Tuning an antibody against a Streptomyces WXG100 protein

The starting design is an antibody Fv, a paired heavy and light variable domain, and it has no well-defined way of sitting on its target, a Streptomyces protein of the WXG100 family of type VII secretion targets. Every structure here is modeled, so read each effect on binding as a prediction rather than a measurement.

Target: MGMNGADLARLRELASKFDGDANQLQGLITSLQTACNDSGGYWTGGKAQQFRAEWESLKPTFDRFVETLRDAGRAARTNADNIDHATN

Starting design: VH: EVQLLESGGGLVQPGGSLRLSCAASGFFFSLYDMGWVRQAPGKGLEWVSSITFVGGRTYYADSVKGRFTISRDNSKNTLYLQMNSLRAEDTAVYYCAKIEYKSGSDAMAYWGQGTLVTVSS VL: DIQMTQSPSSLSASVGDRVTITCRASQYISSYLNWYQQKPGKAPKLLIYSASSLYSGVPSRFSGSGSGTDFTLTISSLQPEDFATYYCQQTRNYPWTFGQGTKVEIK

Here is the predicted structure of the unmutated complex.
């Protein structure tokens, strides 16, 4: 079953959405890491150290989500490119 | 300012091993894919290896697969290339590169100065 | 593996000339094509990514075009500092591959 031009355009939009949201998630991770690092200047002690340690243990999971979103965007774009190439 | 500084090159006999290091600064190292590219004297560029920013995926050129291992230590902002079973054809300047993901594709946006590896008897 | 073939291997041109370098992929790579400049004894610099996007800080006399298998780097008015070797690179599939390079010499 072939895709028409409107369908290809929507598939490319889907790819771009995943790429864009992956970049936003990466920005969020950066913002939180910066805020955590900066907290050392005003919040100290055992509870502060535990809070920062919990963030450090959680960050790898968010990093993996960025990678997953990028993979999904690549997959959608690759499919759009292959369909476009095969039908033109 | 993005800086990448390779080290660990030198003269080694065939069959030997070397470990290259790339110290990174001026950016959040843990958020970027990294790679190695080599250039034999008087020759063109050859991509050698890449590693994702979480360190879960690695990729290698066929010419080095099974002999070279890329790794990273995000806590030390350092990229590594372990080179085993070295051959004369591995003689090259080895560049460390920061990979940027833009518009759905990857590009090697910043490069170090390179470190020379010479494999000869 | 995707082979990248650059043309010409070398060229000589005068300051002010328009210079065109081509890069052909052995397989469809969409727009996953980068261009790099390398001066003697130096590391490469990224010029163009995604076939046609100018990287930050790169002079506007550099431009890229093409899609699919055929790509072009253009220097609209060659300057003395543009003496270098230029490489294309595909990043569509692993292994990533470079073209063999094009050496640009200033007359």
């Amino acid at each position: 079953m072939g895709m028409n031009g409107a369908d290809l355009a929507r598939l490319r939009e889907l790819a771009s959405k995943f790429d864009g949201d992956a970049n936003q998630l990466q920005g969020l991770i950066t913002s939180l890491q910066t805020a955590c690092n900066d907290s050392g200047g005003y919040w100290t002690g055992g509870k502060a150290q535990q809070f920062r340690a919990e963030w450090e243990s959680l960050k790898p999971t968010f990093d993996r989500f960025v990678e997953t979103l990028r993979d999904a965007g690549r997959a959608a774009r690759t499919n759009a490119d292959n369909i476009d190439h095969a039908t033109n | 300012e993005v800086q990448l500084l390779e080290s660990g090159g030198g003269l080694v006999q065939p069959g030997g091993s070397l470990r290259l290091s790339c110290a990174a600064s001026g950016f959040f190292f843990s958020l970027y894919d990294m790679g190695w590219v080599r250039q034999a004297p008087g020759k063109g560029l050859e991509w050698v290896s890449s590693i994702t920013f979480v360190g879960g995926r690695t990729y290698y050129a066929d010419s080095v697969k099974g002999r070279f291992t890329i790794s990273r230590d995000n806590s030390k902002n350092t990229l590594y290339l372990q080179m085993n079973s070295l051959r004369a054809e591995d003689t090259a300047v080895y560049y460390c590169a920061k990979i940027e993901y833009k518009s759905g594709s990857d590009a090697m946006a910043y490069w170090g100065q390179g470190t020379l590896v010479t494999v000869s008897s | 593996d995707i082979q990248m073939t650059q043309s010409p291997s070398s060229l000589s041109a005068s300051v002010g000339d328009r210079v065109t370098i081509t890069c052909r992929a052995s397989q469809y790579i969409s727009s996953y094509l980068n261009w790099y400049q390398q001066k003697p004894g130096k590391a490469p610099k990224l010029l163009i990514y995604s076939a046609s996007s100018l990287y930050s800080g790169v002079p506007s006399r550099f431009s890229g075009s093409g899609s699919g298998t055929d790509f072009t780097l253009t220097i609209s008015s060659l300057q003395p500092e543009d003496f270098a070797t230029y490489y294309c690179q595909q990043t569509r599939n692993y292994p990533w591959t470079f073209g063999q390079g094009t050496k640009v010499e200033i007359k």

Residues are numbered sequentially along each chain, not by an antibody numbering scheme. Each mutant is built on the current lead, the best design up to that point, and compared with it.

Mutant 1. The heavy F53→P variant is one to drop, with weaker predicted binding. Proline replaces a large aromatic side chain in CDR-H2 and restricts the loop's backbone. Neither version settles on the target, so there are no dependable contacts to explain the loss.

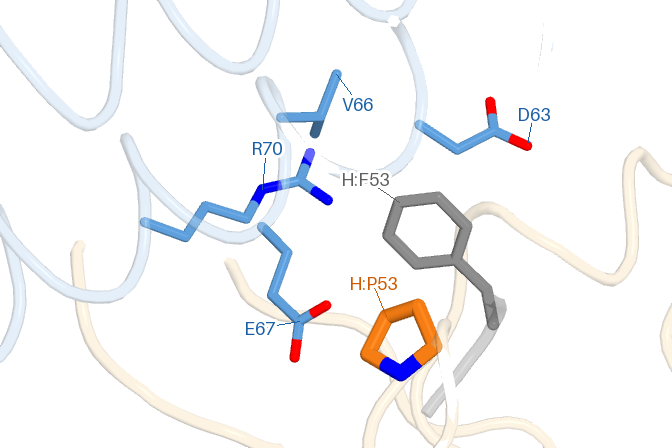
Heavy F53→P near target D63, V66, E67 and R70, with the old side chain in gray, the new one in orange and the target's residues in blue. Each close-up shows one of several predicted models, with close polar atoms joined by dashes; a bond that most other predictions lack is treated as absent in the text.

Mutant 2. When you put heavy T52→K + heavy R57→N + light Y28→N into the binder, predicted affinity falls. CDR-H2 gains a positive charge at 52 and loses one at 57, while CDR-L1 gives up an aromatic ring. The placement stays uncertain, and the three effects can't be separated.

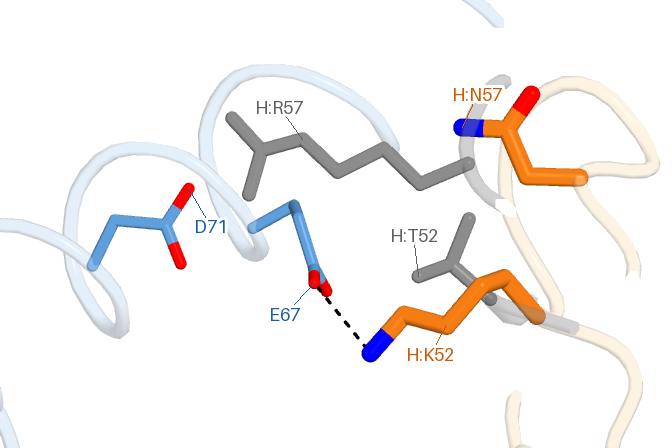
Heavy T52→K + heavy R57→N, with target E67 and D71.

Mutant 3. With heavy T52→P + light Y28→P + light R92→M, the modeled complex is likely looser than with the current lead. Prolines enter CDR-H2 and CDR-L1, and CDR-L3 trades a charge for a hydrophobic side chain. The prolines may strain their loops, but no reliable structure of the complex confirms that.

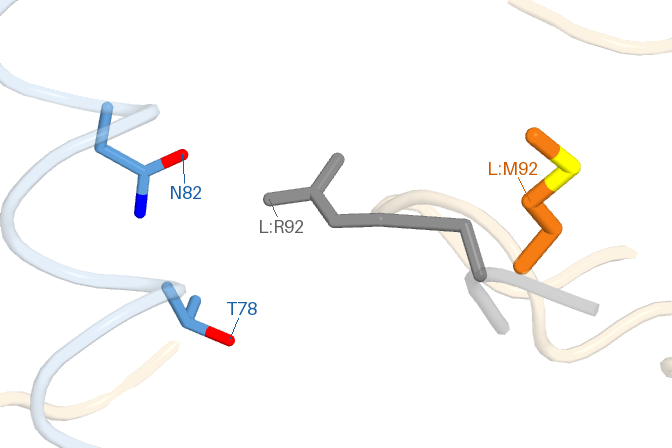
Light R92→M, with target T78 and N82.

Mutant 4. Consider heavy R57→N + heavy Y101→N + light Y28→S. Relative to the current lead, predicted affinity is lowered. Large side chains in CDR-H2, CDR-H3 and CDR-L1 all become small polar ones. That could leave less surface to bury, though the binder still finds no clear position.

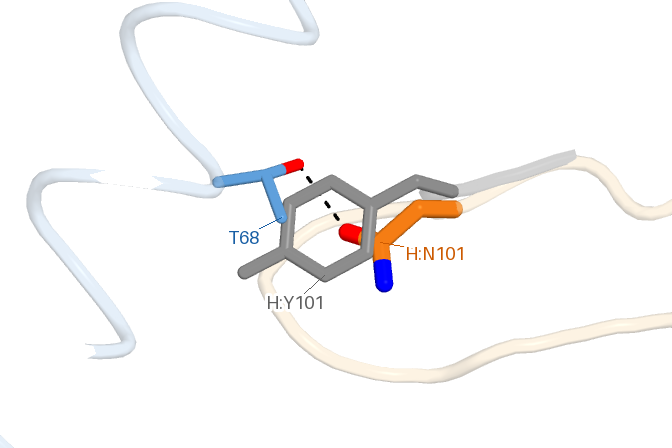
Heavy Y101→N near target T68, with the old binder laid onto the new pose.

Mutant 5. Let's talk about heavy F53→K. It is predicted to hurt binding. A flexible, positively charged chain takes the place of the CDR-H2 ring, and no trustworthy interface emerges to show why that is worse.

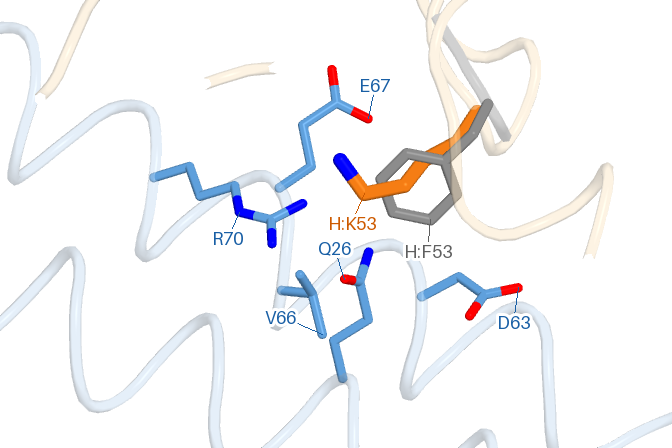
Heavy F53→K, with target Q26, D63, V66, E67 and R70.

Mutant 6. For predicted binding, heavy F53→Y is detrimental. Tyrosine keeps the ring and adds only a hydroxyl, yet the docking remains unresolved. In this background, phenylalanine fares better than proline, lysine or its close relative tyrosine.

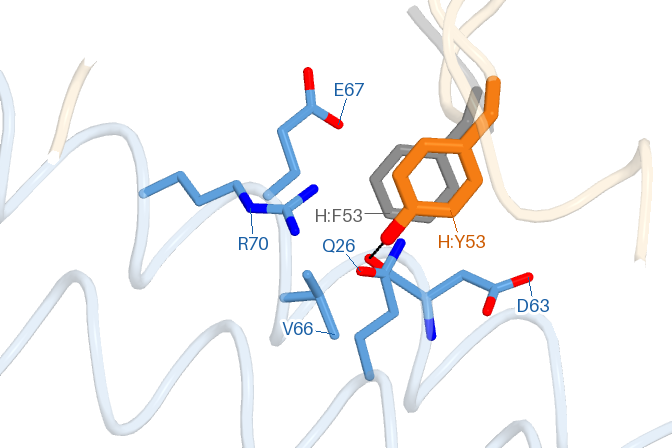
Heavy F53→Y, with target Q26, D63, V66, E67 and R70.

Mutant 7. The heavy V54→F + heavy K102→A + light Y32→K variant is set aside, since it is expected to bind worse. It adds bulk to CDR-H2, removes a charge from CDR-H3 and swaps a CDR-L1 ring for a charge. Without a settled complex, none of these can be singled out.

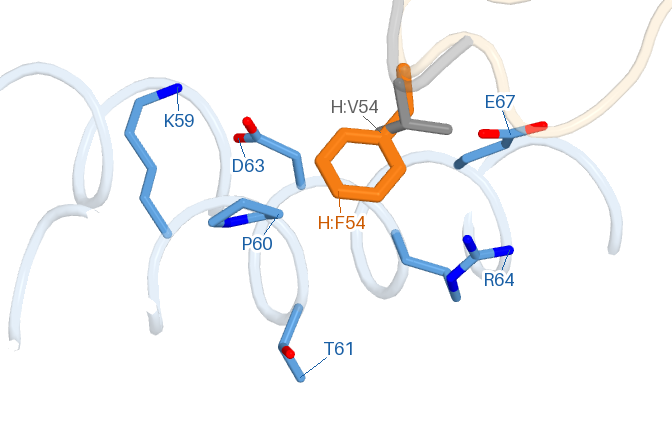
Heavy V54→F, with target K59, P60, D63, R64 and E67.

Mutant 8. Put heavy F53→Y + heavy D106→E + light Y28→R into the binder, and computed affinity drops. Heavy F53→Y is already unfavorable alone. Neither a longer acid in CDR-H3 nor an arginine in CDR-L1 makes up for it or fixes the binder in place.

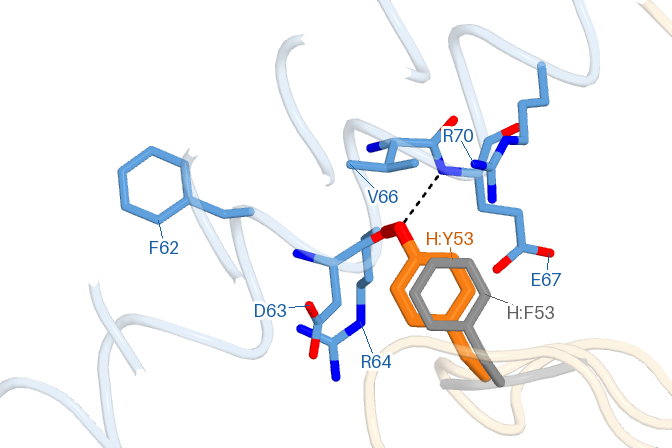
Heavy F53→Y, with target D63, R64, V66, E67 and R70.

Mutant 9. The complex bearing heavy F28→D is predicted to be about as tight as with the current lead. Here the model does offer a contact: the new CDR-H1 aspartate forms a salt bridge with target K59. The charges suit each other, but that brings no overall gain, and the starting design remains the lead.

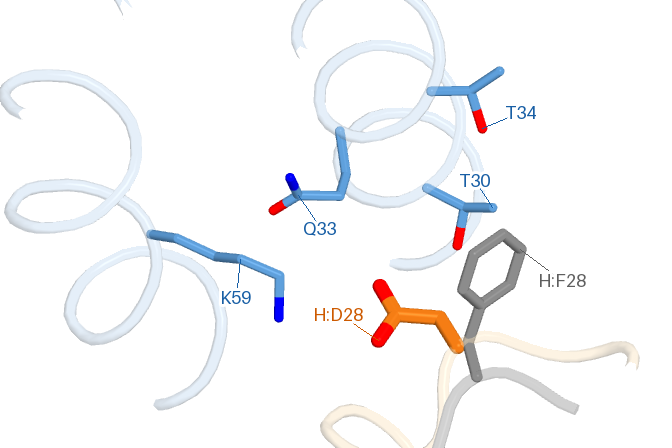
Heavy F28→D, with target T30, Q33, T34 and K59.

Mutant 10. Consider heavy Y101→F. Predicted affinity is lower than the current lead's. This CDR-H3 residue loses only its hydroxyl, which suggests the group is useful, although neither model is firm enough to identify a partner for it.

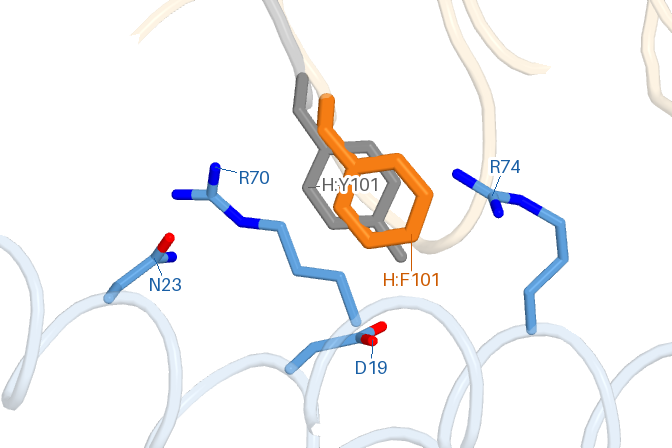
Heavy Y101→F, with target D19, N23, R70 and R74.

Mutant 11. Now for heavy L31→H. It helps predicted binding greatly and gives the new lead. With leucine at this CDR-H1 position, the binder has no definite seat. Histidine lies against target Q26, I29 and T30, hydrogen bonds to T30 and K59, and makes a backbone hydrogen bond with Q26. A flat ring that can both pack and hydrogen bond plausibly suits this partly polar, partly hydrophobic patch of helix.

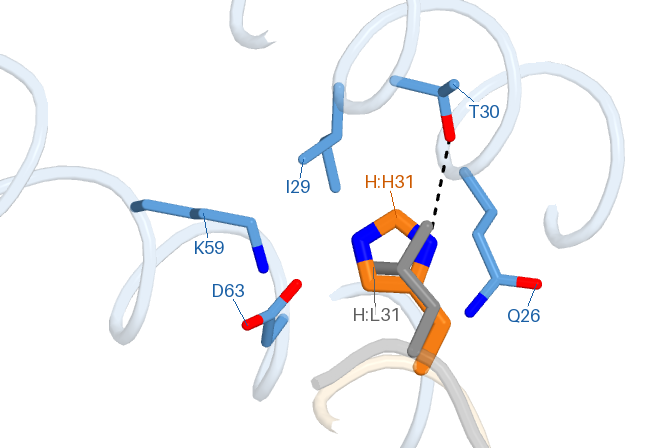
Heavy L31→H, with target Q26, I29, T30, K59 and D63.

Mutant 12. For predicted binding, heavy G55→Y is strongly detrimental. The CDR-H2 glycine makes no lasting contact with the target, yet putting tyrosine there costs the binder its defined position. The loop, with its present neighbors at the interface, may need glycine's flexibility or lack room for a ring. The lead keeps heavy L31→H alone.

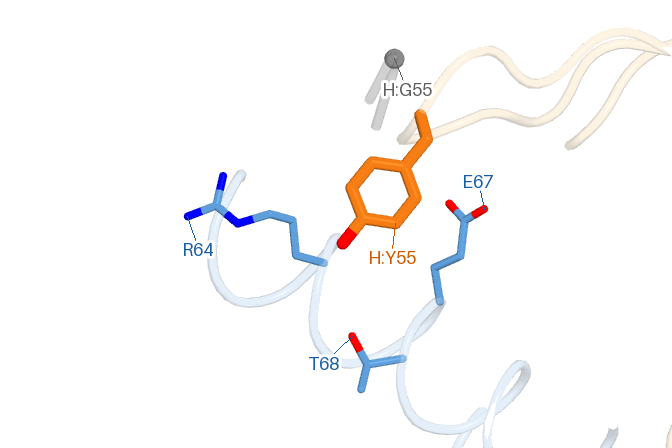
Heavy G55→Y, with target R64, E67 and T68.

Mutant 13. The heavy H31→F + heavy F53→P + heavy G55→Y variant is a keeper, with better predicted binding, and all three mutations carry forward. Heavy F31 gives up the histidine's hydrogen bonds and its contact with target T30. It still rests on Q26 and I29 and now reaches D63 and V66, which heavy F53 covers in the previous lead. Heavy P53 retains only the contact with target E67. Heavy Y55, unlike the glycine, leans on target R64 and E67, hydrogen bonds to T68 and makes a backbone hydrogen bond with E67. Nearby, new hydrogen bonds link heavy S30 to target D63, heavy Y32 to target Q26 and, through the backbone, heavy V54 to target E67. Heavy R57 also escapes a like-charge encounter with target R74. Both F53→P and G55→Y lose as single mutations in earlier backgrounds, so the gain looks cooperative. Perhaps proline makes room for F31 and shapes the loop for Y55, but no one mutation can take the credit.

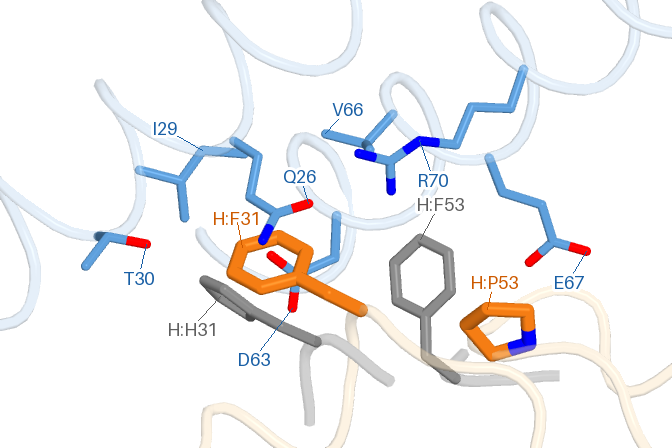
Heavy H31→F + heavy F53→P, with target Q26, I29, T30, D63, V66 and E67.

Mutant 14. When you put heavy G104→S + light Y28→E + light R92→K into the binder, predicted affinity falls sharply. Heavy G104 in CDR-H3 only grazes target D19 and R77, whereas serine packs against R77 and hydrogen bonds to it. Light E28 touches target H85, as the tyrosine does. But light K92 loses the arginine's hydrogen bond to target N82. Heavy F31 also slips off target V66, heavy Y32 loses its bond to target Q26, and light Y32 stops packing on target D81. The local gain seems to be outweighed by a wider shift in fit, and the lead stands.

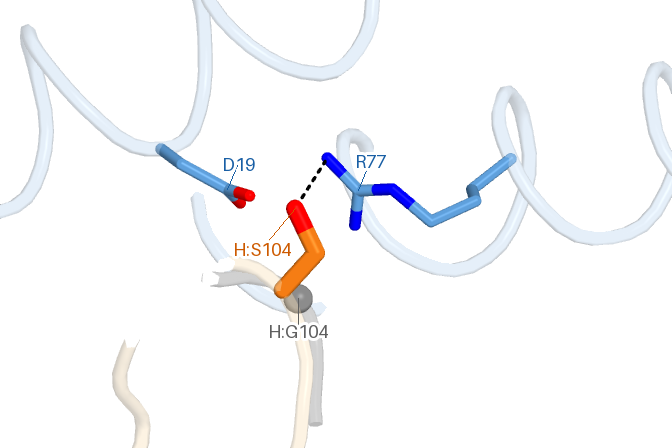
Heavy G104→S, with target D19 and R77.

Mutant 15. With heavy P53→L + light Y32→F + light R92→F, the modeled complex is likely far looser than with the current lead. In the lead, heavy P53 sits against target E67, light Y32 packs on and hydrogen bonds to target D81, and light R92 hydrogen bonds to target N82. The mutant has no dependable placement at all. Phenylalanine side chains cannot make those hydrogen bonds, and leucine removes proline's hold on the loop, so any of the three could contribute.

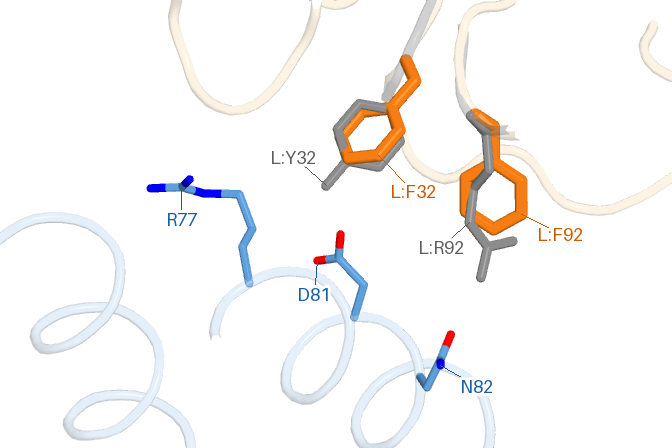
Light R92→F + light Y32→F near target R77, D81 and N82, with the mutant laid onto the earlier design's pose.

Mutant 16. Consider heavy F28→D again. Relative to the current lead, predicted affinity is raised, and the mutation is kept. Phenylalanine packs on target T30, while aspartate trades that contact for a salt bridge with target K59. The same pairing brings no gain in mutant 9. It probably pays here because the surrounding interface is now seated well enough to support it.

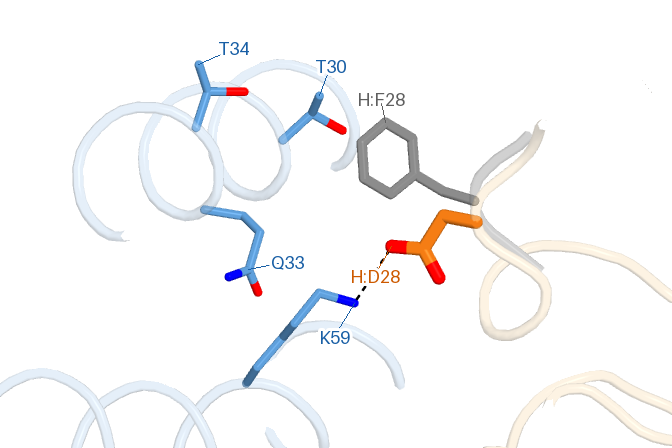
Heavy F28→D, with target T30, Q33, T34 and K59.

Mutant 17. Let's talk about heavy Y101→V. It hurts predicted binding, so the tyrosine stays. Y101 reaches out from CDR-H3 to pack on target D19, R70 and R74 and to hydrogen bond with D19 and R77. Valine just brushes R74. Heavy S103 picks up a backbone hydrogen bond with target R77, and light S30 packs on and bonds to target D81, but these don't compensate. Together with the loss from phenylalanine in mutant 10, this suggests that the position needs both the ring's reach and its hydroxyl.

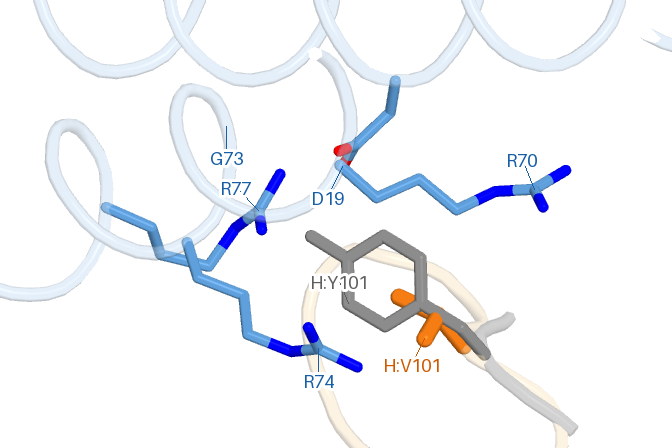
Heavy Y101→V, with target D19, R70, G73, R74 and R77.

The best design overall is mutant 16, which carries heavy F28→D + L31→F + F53→P + G55→Y and an unchanged light chain. It is predicted to bind far better than the start, and its modeled interface is well defined.

Final design: VH: EVQLLESGGGLVQPGGSLRLSCAASGFDFSFYDMGWVRQAPGKGLEWVSSITPVYGRTYYADSVKGRFTISRDNSKNTLYLQMNSLRAEDTAVYYCAKIEYKSGSDAMAYWGQGTLVTVSS VL: DIQMTQSPSSLSASVGDRVTITCRASQYISSYLNWYQQKPGKAPKLLIYSASSLYSGVPSRFSGSGSGTDFTLTISSLQPEDFATYYCQQTRNYPWTFGQGTKVEIK

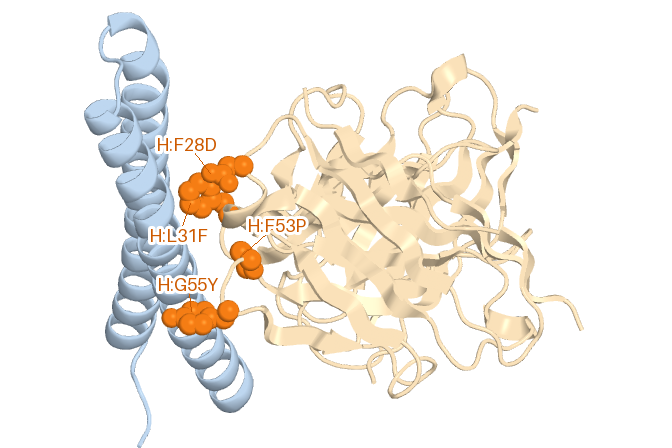
The whole final complex, with the target in pale blue, the binder in pale orange and the side chains that differ from the start as orange spheres.

So what does this target want? The predictions favor rings laid against its helices, with matching charges and hydrogen bonds around them. In CDR-H1, that means a ring at heavy 31 over target Q26 and I29, either histidine or, with the remodeled CDR-H2, phenylalanine. Heavy Y32 bonds to target Q26, and an acid at heavy 28 meets target K59 to good effect once the binder is seated.

CDR-H2 gathers around target E67. Heavy T52, V54 and Y55 hydrogen bond to it, P53 packs against it, and R57 forms salt bridges with it and with target D71. The models favor P53 and Y55 as a set with F31. In CDR-H3, they favor tyrosine at heavy 101, among target D19, R70, R74 and R77, with heavy D106 supplying an acid for R74. The light chain holds the far end, with Y28 on target H85 and the hydrogen bond donors Y32 and R92 at target D81 and N82, though these positions are only tested in combinations.

The predictions argue against shrinking heavy Y101 or removing its hydroxyl, against introducing heavy P53 or Y55 alone, and against combinations that give up the light chain's hydrogen bonds. A new contact counts for little if the rest of the fit suffers, and a mutation that does nothing in one background may be worth trying in another.